Mutations in a nanobody designed against a bacterial RiboL-PSP-HEPN domain-containing protein

Target sequence: MMHNEEVNLSIEDCRQEMTRLKALIEVVGAMSPVSNFLTKYAAVRCCGTLEQGYKSIIADYYEQFSDQLVSFISTHVRESSKNPSLANICKILNAFDEDKCKLFKEKLQQLESGSMVKQSLDSINKVRNNVAHGIDISMSFNEIVEHFERALKILECLDLVLH

Starting nanobody, numbered sequentially along the chain: EVQLVESGGGLVQPGGSLRLSCTASGMISYILFMGWYRQAPGNQRELAATIFSGGLAFYADSVKGRFTISRDKNTVYLQMNSLKPEDTAVYYCHLIERVSPTERESYWGQGTQVTVSS

The two are predicted to dock like this:
């Protein structure tokens, strides 16, 4: 459970939607063309949840210092077009504070499965990018959800250094 | 104790320029950001410009394009160009220090008067 309550709620909303999609895929069959569309939607939805999550954690932290900064922070962070890669997260962090990216990476390295977390984040970004470019995906619905759940550790680490 | 010493204020004609500086002294763990607030007579103190330790700079809409903030170590500068009578105010240096992962301290200068008058 993260300190950022809005992000906690957003993650749970995504999980509930994935549960409903799983039930639909089970009804129509995994080999159905409908399941292919639902799987592509799941990829976009999960990546979007990670993206909005990391942006909200960063923006909420810095907006608290002055009411006059809220619009500026929203433009620089919330409205950026940066996908939720470690490189992009750190680029945004380093614009505000030279130490935050270092601290964030240290938290990731303390995880037993830290390299798997990074690989899952990369996989979600890749599959979302393929869907966006009209490229078929071979990743199953269950694999997308597994990568999403592992990649959520990125948000937990970020929350630990920005609360 | 952290102390902020401002300089560079004064009287200038409309269209003129001034450069404010503020130097922080004392035991400072880590500067999160330094900047300038201003307070005109009868108004609330407002943030004019600030620069984060990573280099990202904020400007209020009323000064954007005319003011430039920069920082060199413990000194912050505000280059004020194309000054208008509306810029007349006491300008206060402001610093946020990160004391620990969860603790911040805020420091203020005593202020320097900027007067833009024909």
């Amino acid at each position: 459970m993260m300190h950022n309550e809005e992000v906690n709620l957003s993650i749970e909303d995504c999980r509930q939607e994935m549960t409903r999609l799983k039930a639909l895929i089970e009804v129509v069959g995994a080999m159905s063309p409908v399941s292919n569309f639902l799987t592509k939607y799941a990829a976009v939805r999960c990546c979007g949840t990670l993206e909005q999550g990391y942006k909200s954690i960063i923006a909420d932290y810095y907006e608290q210092f002055s009411d006059q900064l809220v619009s500026f922070i929203s433009t620089h962070v919330r409205e950026s077009s940066k996908n939720p890669s470690l490189a992009n997260i750190c680029k945004i962090l380093n614009a505000f504070d030279e130490d935050k990216c270092k601290l964030f990476k240290e938290k990731l390295q303390q995880l037993e499965s830290g390299s798997m977390v990074k690989q899952s984040l990369d996989s979600i970004n890749k599959v979302r990018n393929n869907v966006a470019h009209g490229i078929d995906i071979s990743m199953s619905f269950n694999e997308i959800v597994e990568h999403f759940e592992r990649a959520l550790k990125i948000l937990e680490c970020l929350d630990l250094v920005l609360h | 104790e952290v102390q902020l010493v401002e300089s560079g204020g004064g009287l200038v004609q409309p269209g003129g320029s001034l450069r404010l500086s503020c130097t922080a002294s004392g035991m400072i763990s880590y500067i999160l950001f330094m900047g300038w607030y201003r307070q005109a007579p009868g108004n609330q103190r407002e943030l004019a410009a600030t620069i984060f330790s990573g280099g990202l700079a904020f400007y209020a809409d009323s000064v954007k394009g005319r003011f430039t903030i920069s920082r060199d170590k413990n000194t912050v500068y505000l280059q004020m160009n194309s000054l208008k009578p509306e810029d007349t105010a006491v300008y206060y240096c402001h610093l946020i220090e990160r004391v620990s992962p969860t603790e911040r301290e805020s420091y203020w200068g005593q202020g320097t008067q900027v007067t833009v008058s024909s």

All structures and outcomes described here were predicted by computation, and none was measured in the laboratory.

The first mutant combined L32I and F33P in CDR1 and left predicted affinity essentially unchanged. L32 had only grazed target F96 and D97, whereas I32 lay against target Y62 and F65. Proline gave up the contact of F33 with F65, and binder I96 now met that ring instead. Binder R98 lost its salt bridge to target D97, and binder R104 its hydrogen bond to target Y61. Gains and losses may have cancelled, and the starting design remained the baseline.

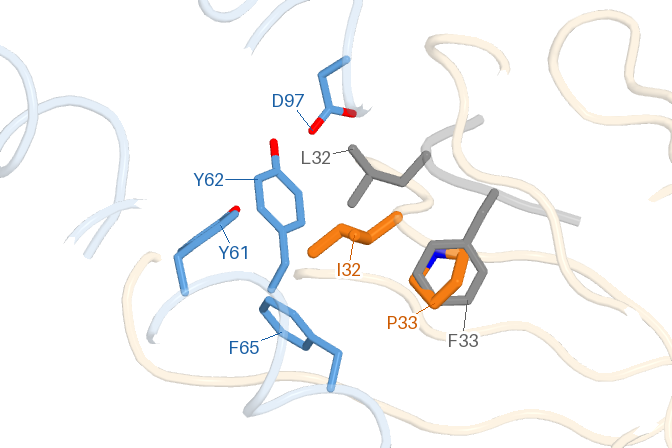
L32I and F33P near target Y61, Y62, F65 and D97, with old side chains in gray, new ones in orange and target residues in blue. Only one of the repeated predictions is pictured each time, with dashes for its possible hydrogen bonds; the discussion ignores those that don't recur across predictions.

With I96K in CDR3, predicted affinity increased. The isoleucine had made no consistent contact, but the longer lysine reached target F65, probably laying its methylene groups along the ring. Binder F33, T50 and F52 also closed around target L69. This added nonpolar contact apparently outweighed the loss of hydrogen bonds from binder L47 and S53 and of the salt bridge from binder R98 to target D97. The mutant became the baseline.

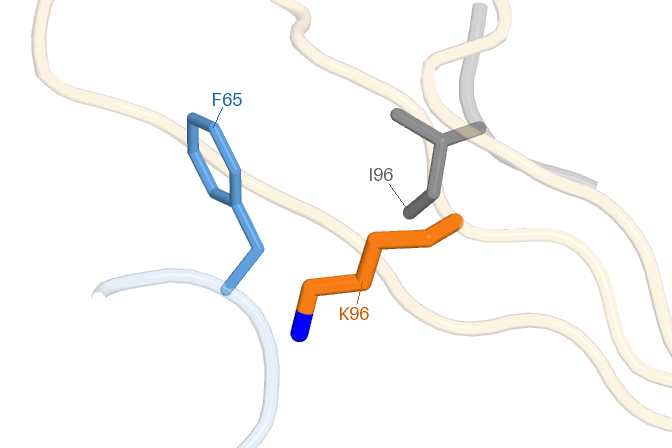
I96K beside target F65.

L56K, in CDR2, gave a far poorer predicted binder and was set aside. The leucine had nestled among target F72, H76, A95 and F96. Lysine kept the backbone hydrogen bond to A95 and formed a hydrogen bond to H76, but no longer touched either phenylalanine. The new polar bond seemed a poor exchange for filling this largely hydrophobic site.

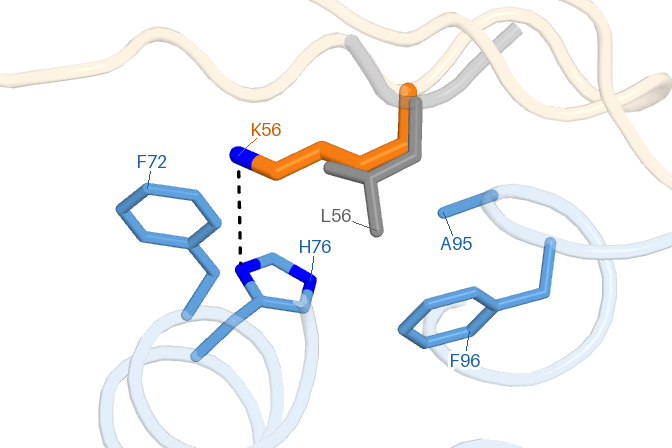
L56K with target F72, H76, A95 and F96.

The CDR2 pair G54E and G55T sharply decreased predicted affinity and was discarded. In the baseline, the backbones of these glycines were hydrogen-bonded to those of target F96 and A95, respectively. The mutant could not be placed reliably on the target. Glutamate may have been repelled by target D97 and E98, or the larger residues may have strained the turn, but the two mutations could not be judged separately.

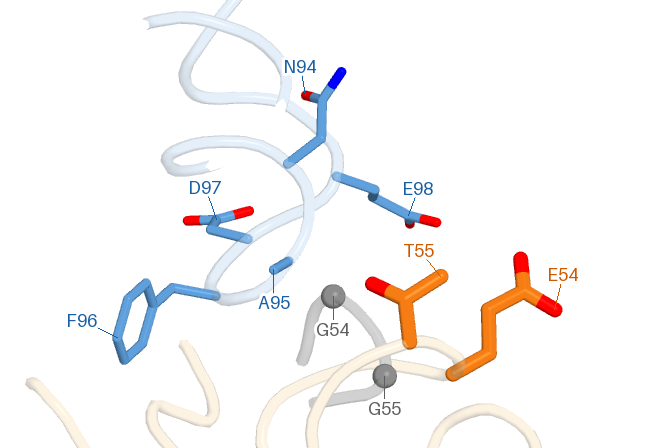
G54E and G55T laid onto the baseline pose, beside target residues N94 to E98.

Predicted affinity stayed about level with G55L alone, and the baseline was kept. The leucine only brushed target A95, to which the glycine had made a backbone hydrogen bond. Position 55 thus appeared able to accept a larger residue without profiting from it.

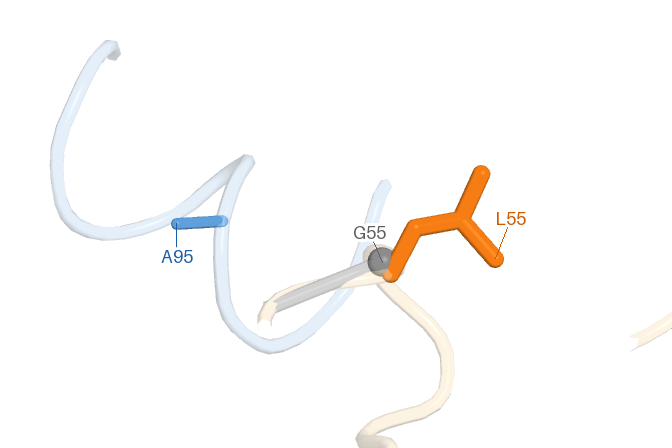
G55L next to target A95.

The L56V mutant was a poorer predicted binder and was not retained. Valine preserved the backbone bond to target A95 and the contacts with A95 and F96, but lost those with F72 and H76. Binder F52 also parted from target I73. Although hydrophobic, valine was probably too short to span the site.

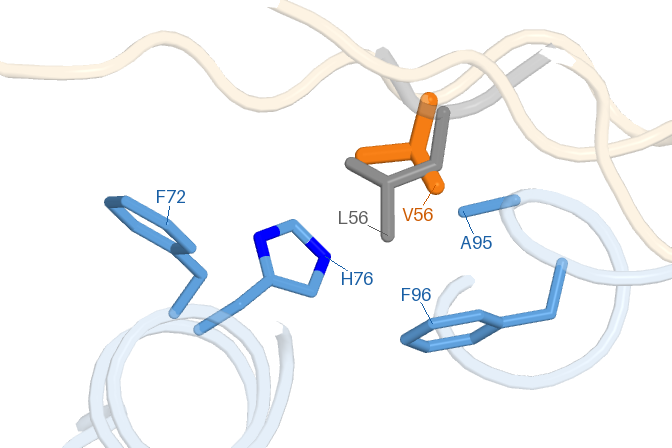
L56V with target F72, H76, A95 and F96.

F52L, also in CDR2, caused a large decrease in predicted affinity and was dropped. The phenylalanine had sat among Y62, L69, I73 and F96, nonpolar and aromatic side chains of the target's helices. With leucine, no dependable binding arrangement emerged, suggesting that a smaller aliphatic group could not replace the broad ring.

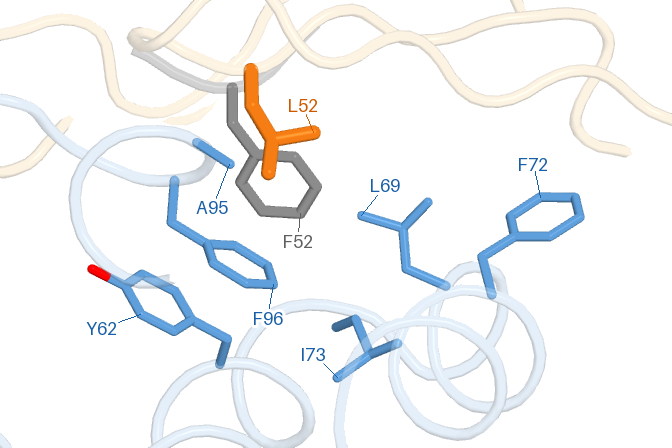
F52L amid target Y62, L69, F72, I73, A95 and F96.

Introducing L56F produced a much poorer predicted binder, so leucine stayed. Phenylalanine touched the same target residues, F72, H76, A95 and F96, and kept the backbone bond, so its own contacts did not explain the result. Elsewhere, binder F33 and T50 lost target L69 and binder F52 lost target I73, while binder L47 gained contact with target Q68. The bulkier ring may have shifted the nanobody away from its close fit.

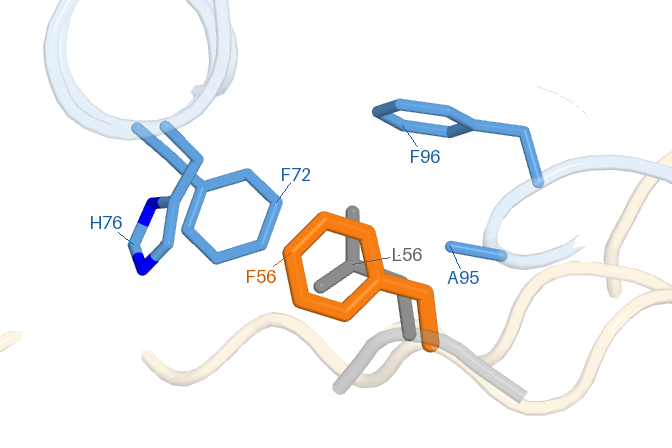
L56F with target F72, H76, A95 and F96.

For F52M, predicted affinity decreased steeply, and the baseline stood. As with leucine, the modelled complex was too uncertain to assign contacts. Methionine is hydrophobic and flexible, so the result reinforced the inference that the site lined by target Y62, L69, I73 and F96 preferred a rigid aromatic group.

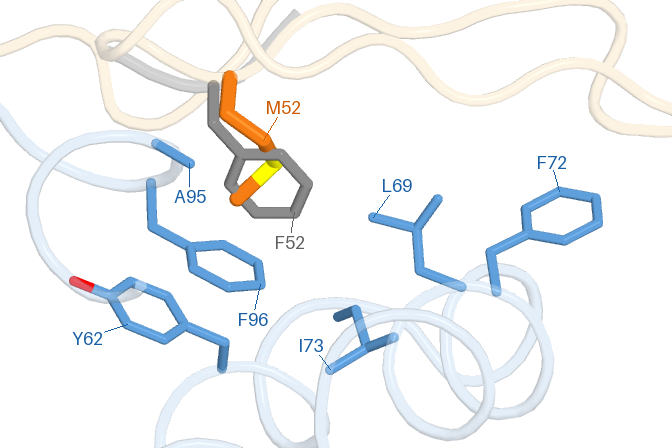
F52M amid target Y62, L69, F72, I73, A95 and F96.

Y30F in CDR1 made no appreciable difference to predicted affinity and was not adopted. Removing the hydroxyl eliminated the hydrogen bond to target D97, while the ring still rested against that residue. The bond appeared to contribute little, perhaps because water could satisfy the aspartate equally well.

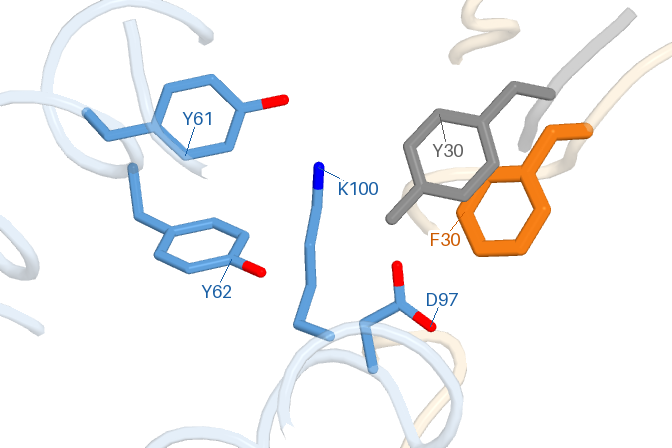
Y30F near target Y61, Y62, D97 and K100.

Together, G54A in CDR2 and R98K in CDR3 decreased predicted affinity, and neither was kept. A54 retained the backbone bond to target F96 and added contact with F96 and D97, but neighbouring binder G55 lost its bond to target A95, and binder F52 lost target I73. Like the arginine, K98 hydrogen-bonded to target Y61 and the backbone of H163 and lay near the like-charged K100, but it no longer rested against Y61. Crowding of the turn or the reduced contact with Y61 could each have been responsible.

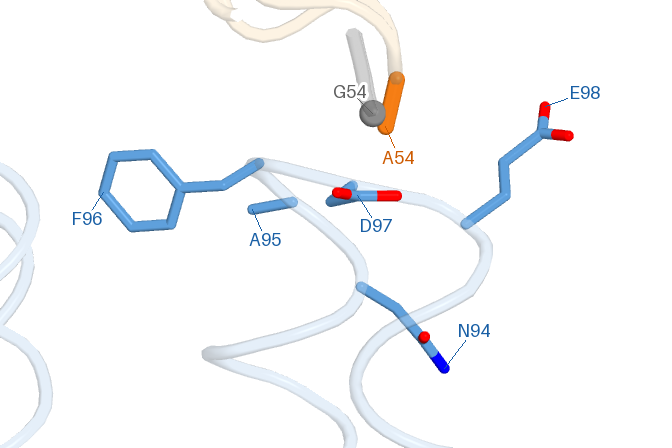
G54A beside target N94, A95, F96, D97 and E98.

The CDR2 mutation F58E yielded a far poorer predicted binder and was rejected. The phenylalanine had covered target L69 and F72. Glutamate reached only F72, and binder framework residue L47 also lost L69. A carboxylate was presumably costly to place against this hydrophobic stretch of helix.

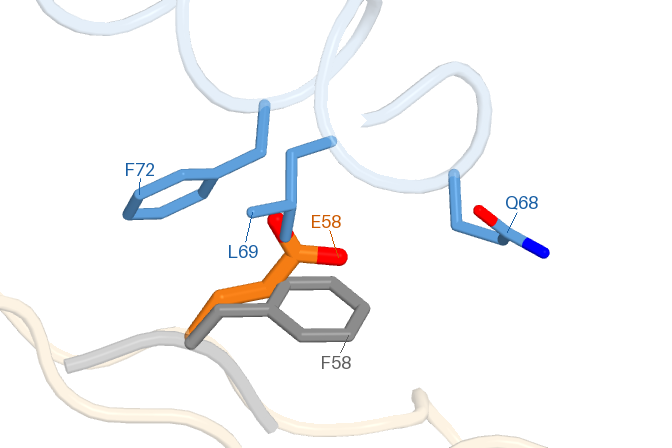
F58E facing target Q68, L69 and F72.

S53R, in CDR2, made a better predicted binder. The serine had engaged the target through a backbone hydrogen bond to F96. Arginine kept that bond, extended along target D97 and formed salt bridges with D97 and D99. Matching this acidic patch with a long, positive side chain was the likely benefit, although binder R98 stopped resting against target Y61. The mutation joined I96K in the baseline.

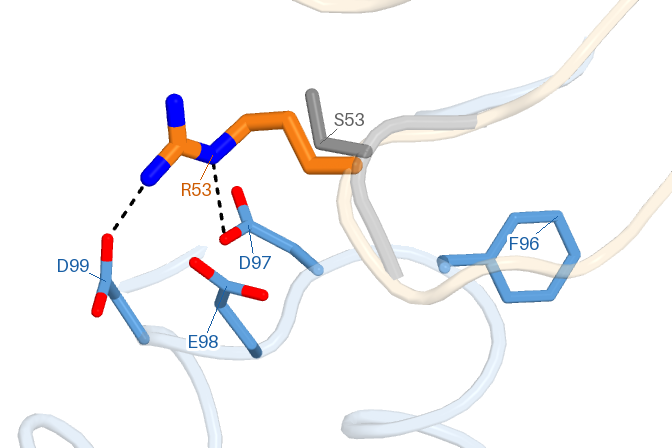
S53R with target F96, D97, E98 and D99.

Predicted affinity decreased markedly with L56A, which was not carried forward. Alanine kept the backbone bond and contact with target A95 but fell short of F72, H76 and F96. It probably left most of the site empty, consistent with the milder loss seen for valine.

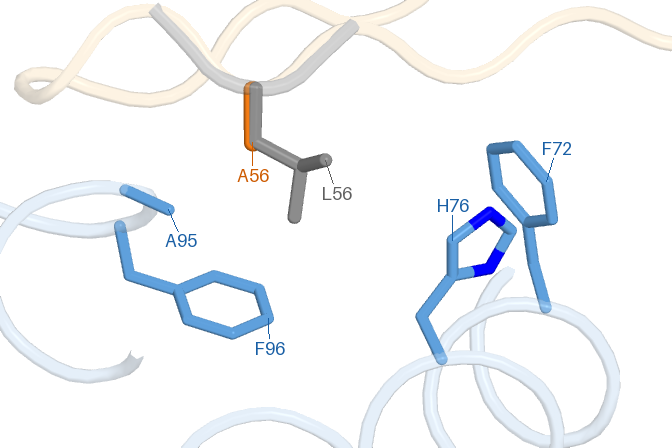
L56A with target F72, H76, A95 and F96.

Combining Y30H in CDR1 with K96R in CDR3 increased predicted affinity. H30 hydrogen-bonded to target D97 as the tyrosine had, without lying against it. R96 replaced the lysine's nonpolar contact with target F65 by a hydrogen bond to that residue's backbone. Binder R98 regained its contact with target Y61 and bonded to the backbone of target H163, while binder R104 bonded to target Q64. The richer CDR3 hydrogen bonding may have accounted for the gain, but neither mutation was tested alone. Both entered the baseline.

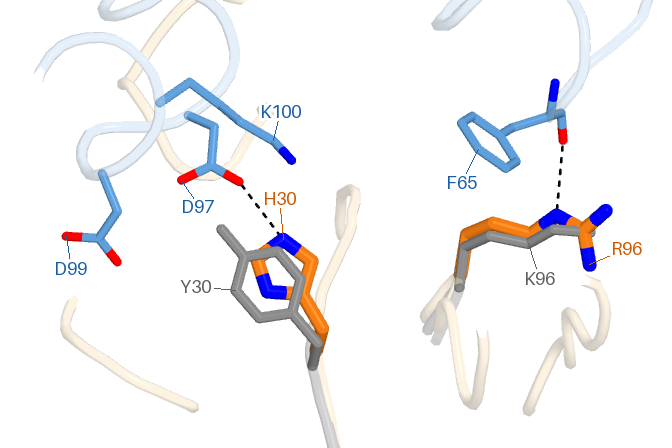
Y30H and K96R with target F65, D97, D99 and K100.

The CDR2 double mutant L56G and A57S was a much poorer predicted binder and was abandoned. No trustworthy model of its complex was obtained. A57 had only skimmed target F72, whereas glycine removed the whole side chain that had filled the site between target F72, H76, A95 and F96. The other mutations at position 56 made L56G the likelier cause, though A57S could not be excluded.

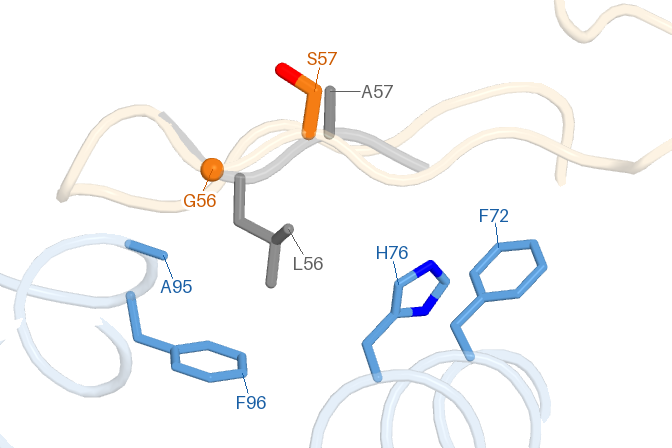
L56G and A57S near target F72, H76, A95 and F96.

The best design overall carried Y30H, S53R and I96R, the last reached by way of lysine. It was a far better predicted binder than the starting nanobody, and its interface was modelled with confidence.

Final sequence: EVQLVESGGGLVQPGGSLRLSCTASGMISHILFMGWYRQAPGNQRELAATIFRGGLAFYADSVKGRFTISRDKNTVYLQMNSLKPEDTAVYYCHLRERVSPTERESYWGQGTQVTVSS

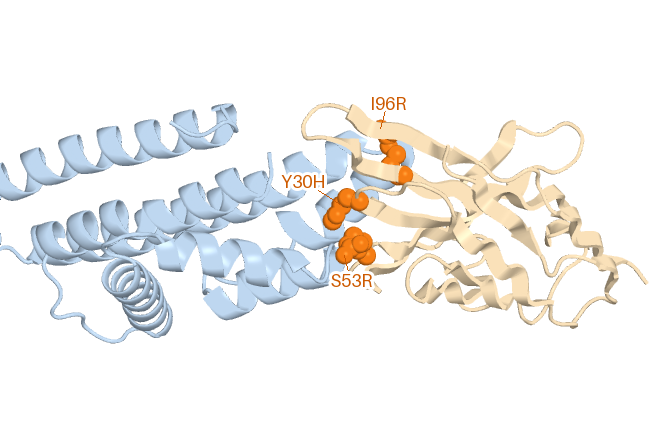
The whole final complex, with the target in pale blue, the binder in pale orange and the side chains that differ from the start as orange spheres.

Overall, the predictions favored a closely fitted hydrophobic core built on CDR2. Binder position 52 called for phenylalanine against target Y62, L69, I73 and F96, and position 58 favored phenylalanine over glutamate against target L69 and F72. At position 56, leucine suited the site formed by target F72, H76, A95 and F96 better than any shorter, bulkier or charged residue tried. Binder residues 53 to 56 also made backbone hydrogen bonds to target A95 and F96. Glycine remained the safest choice at 54, although it was never changed alone, while 55 tolerated leucine.

Around this core, the predictions favored long, basic side chains: arginine at binder position 53 for the acidic target residues D97, E98 and D99, and lysine or arginine at 96 to reach target F65. Position 30 appeared permissive among the ring-bearing residues tried, with histidine retained alongside R96. The changes to avoid were replacing the ring at 52 with an aliphatic chain, altering the size of residue 56, putting charge on the hydrophobic face at 56 or 58 and, less certainly, crowding the turn at 54.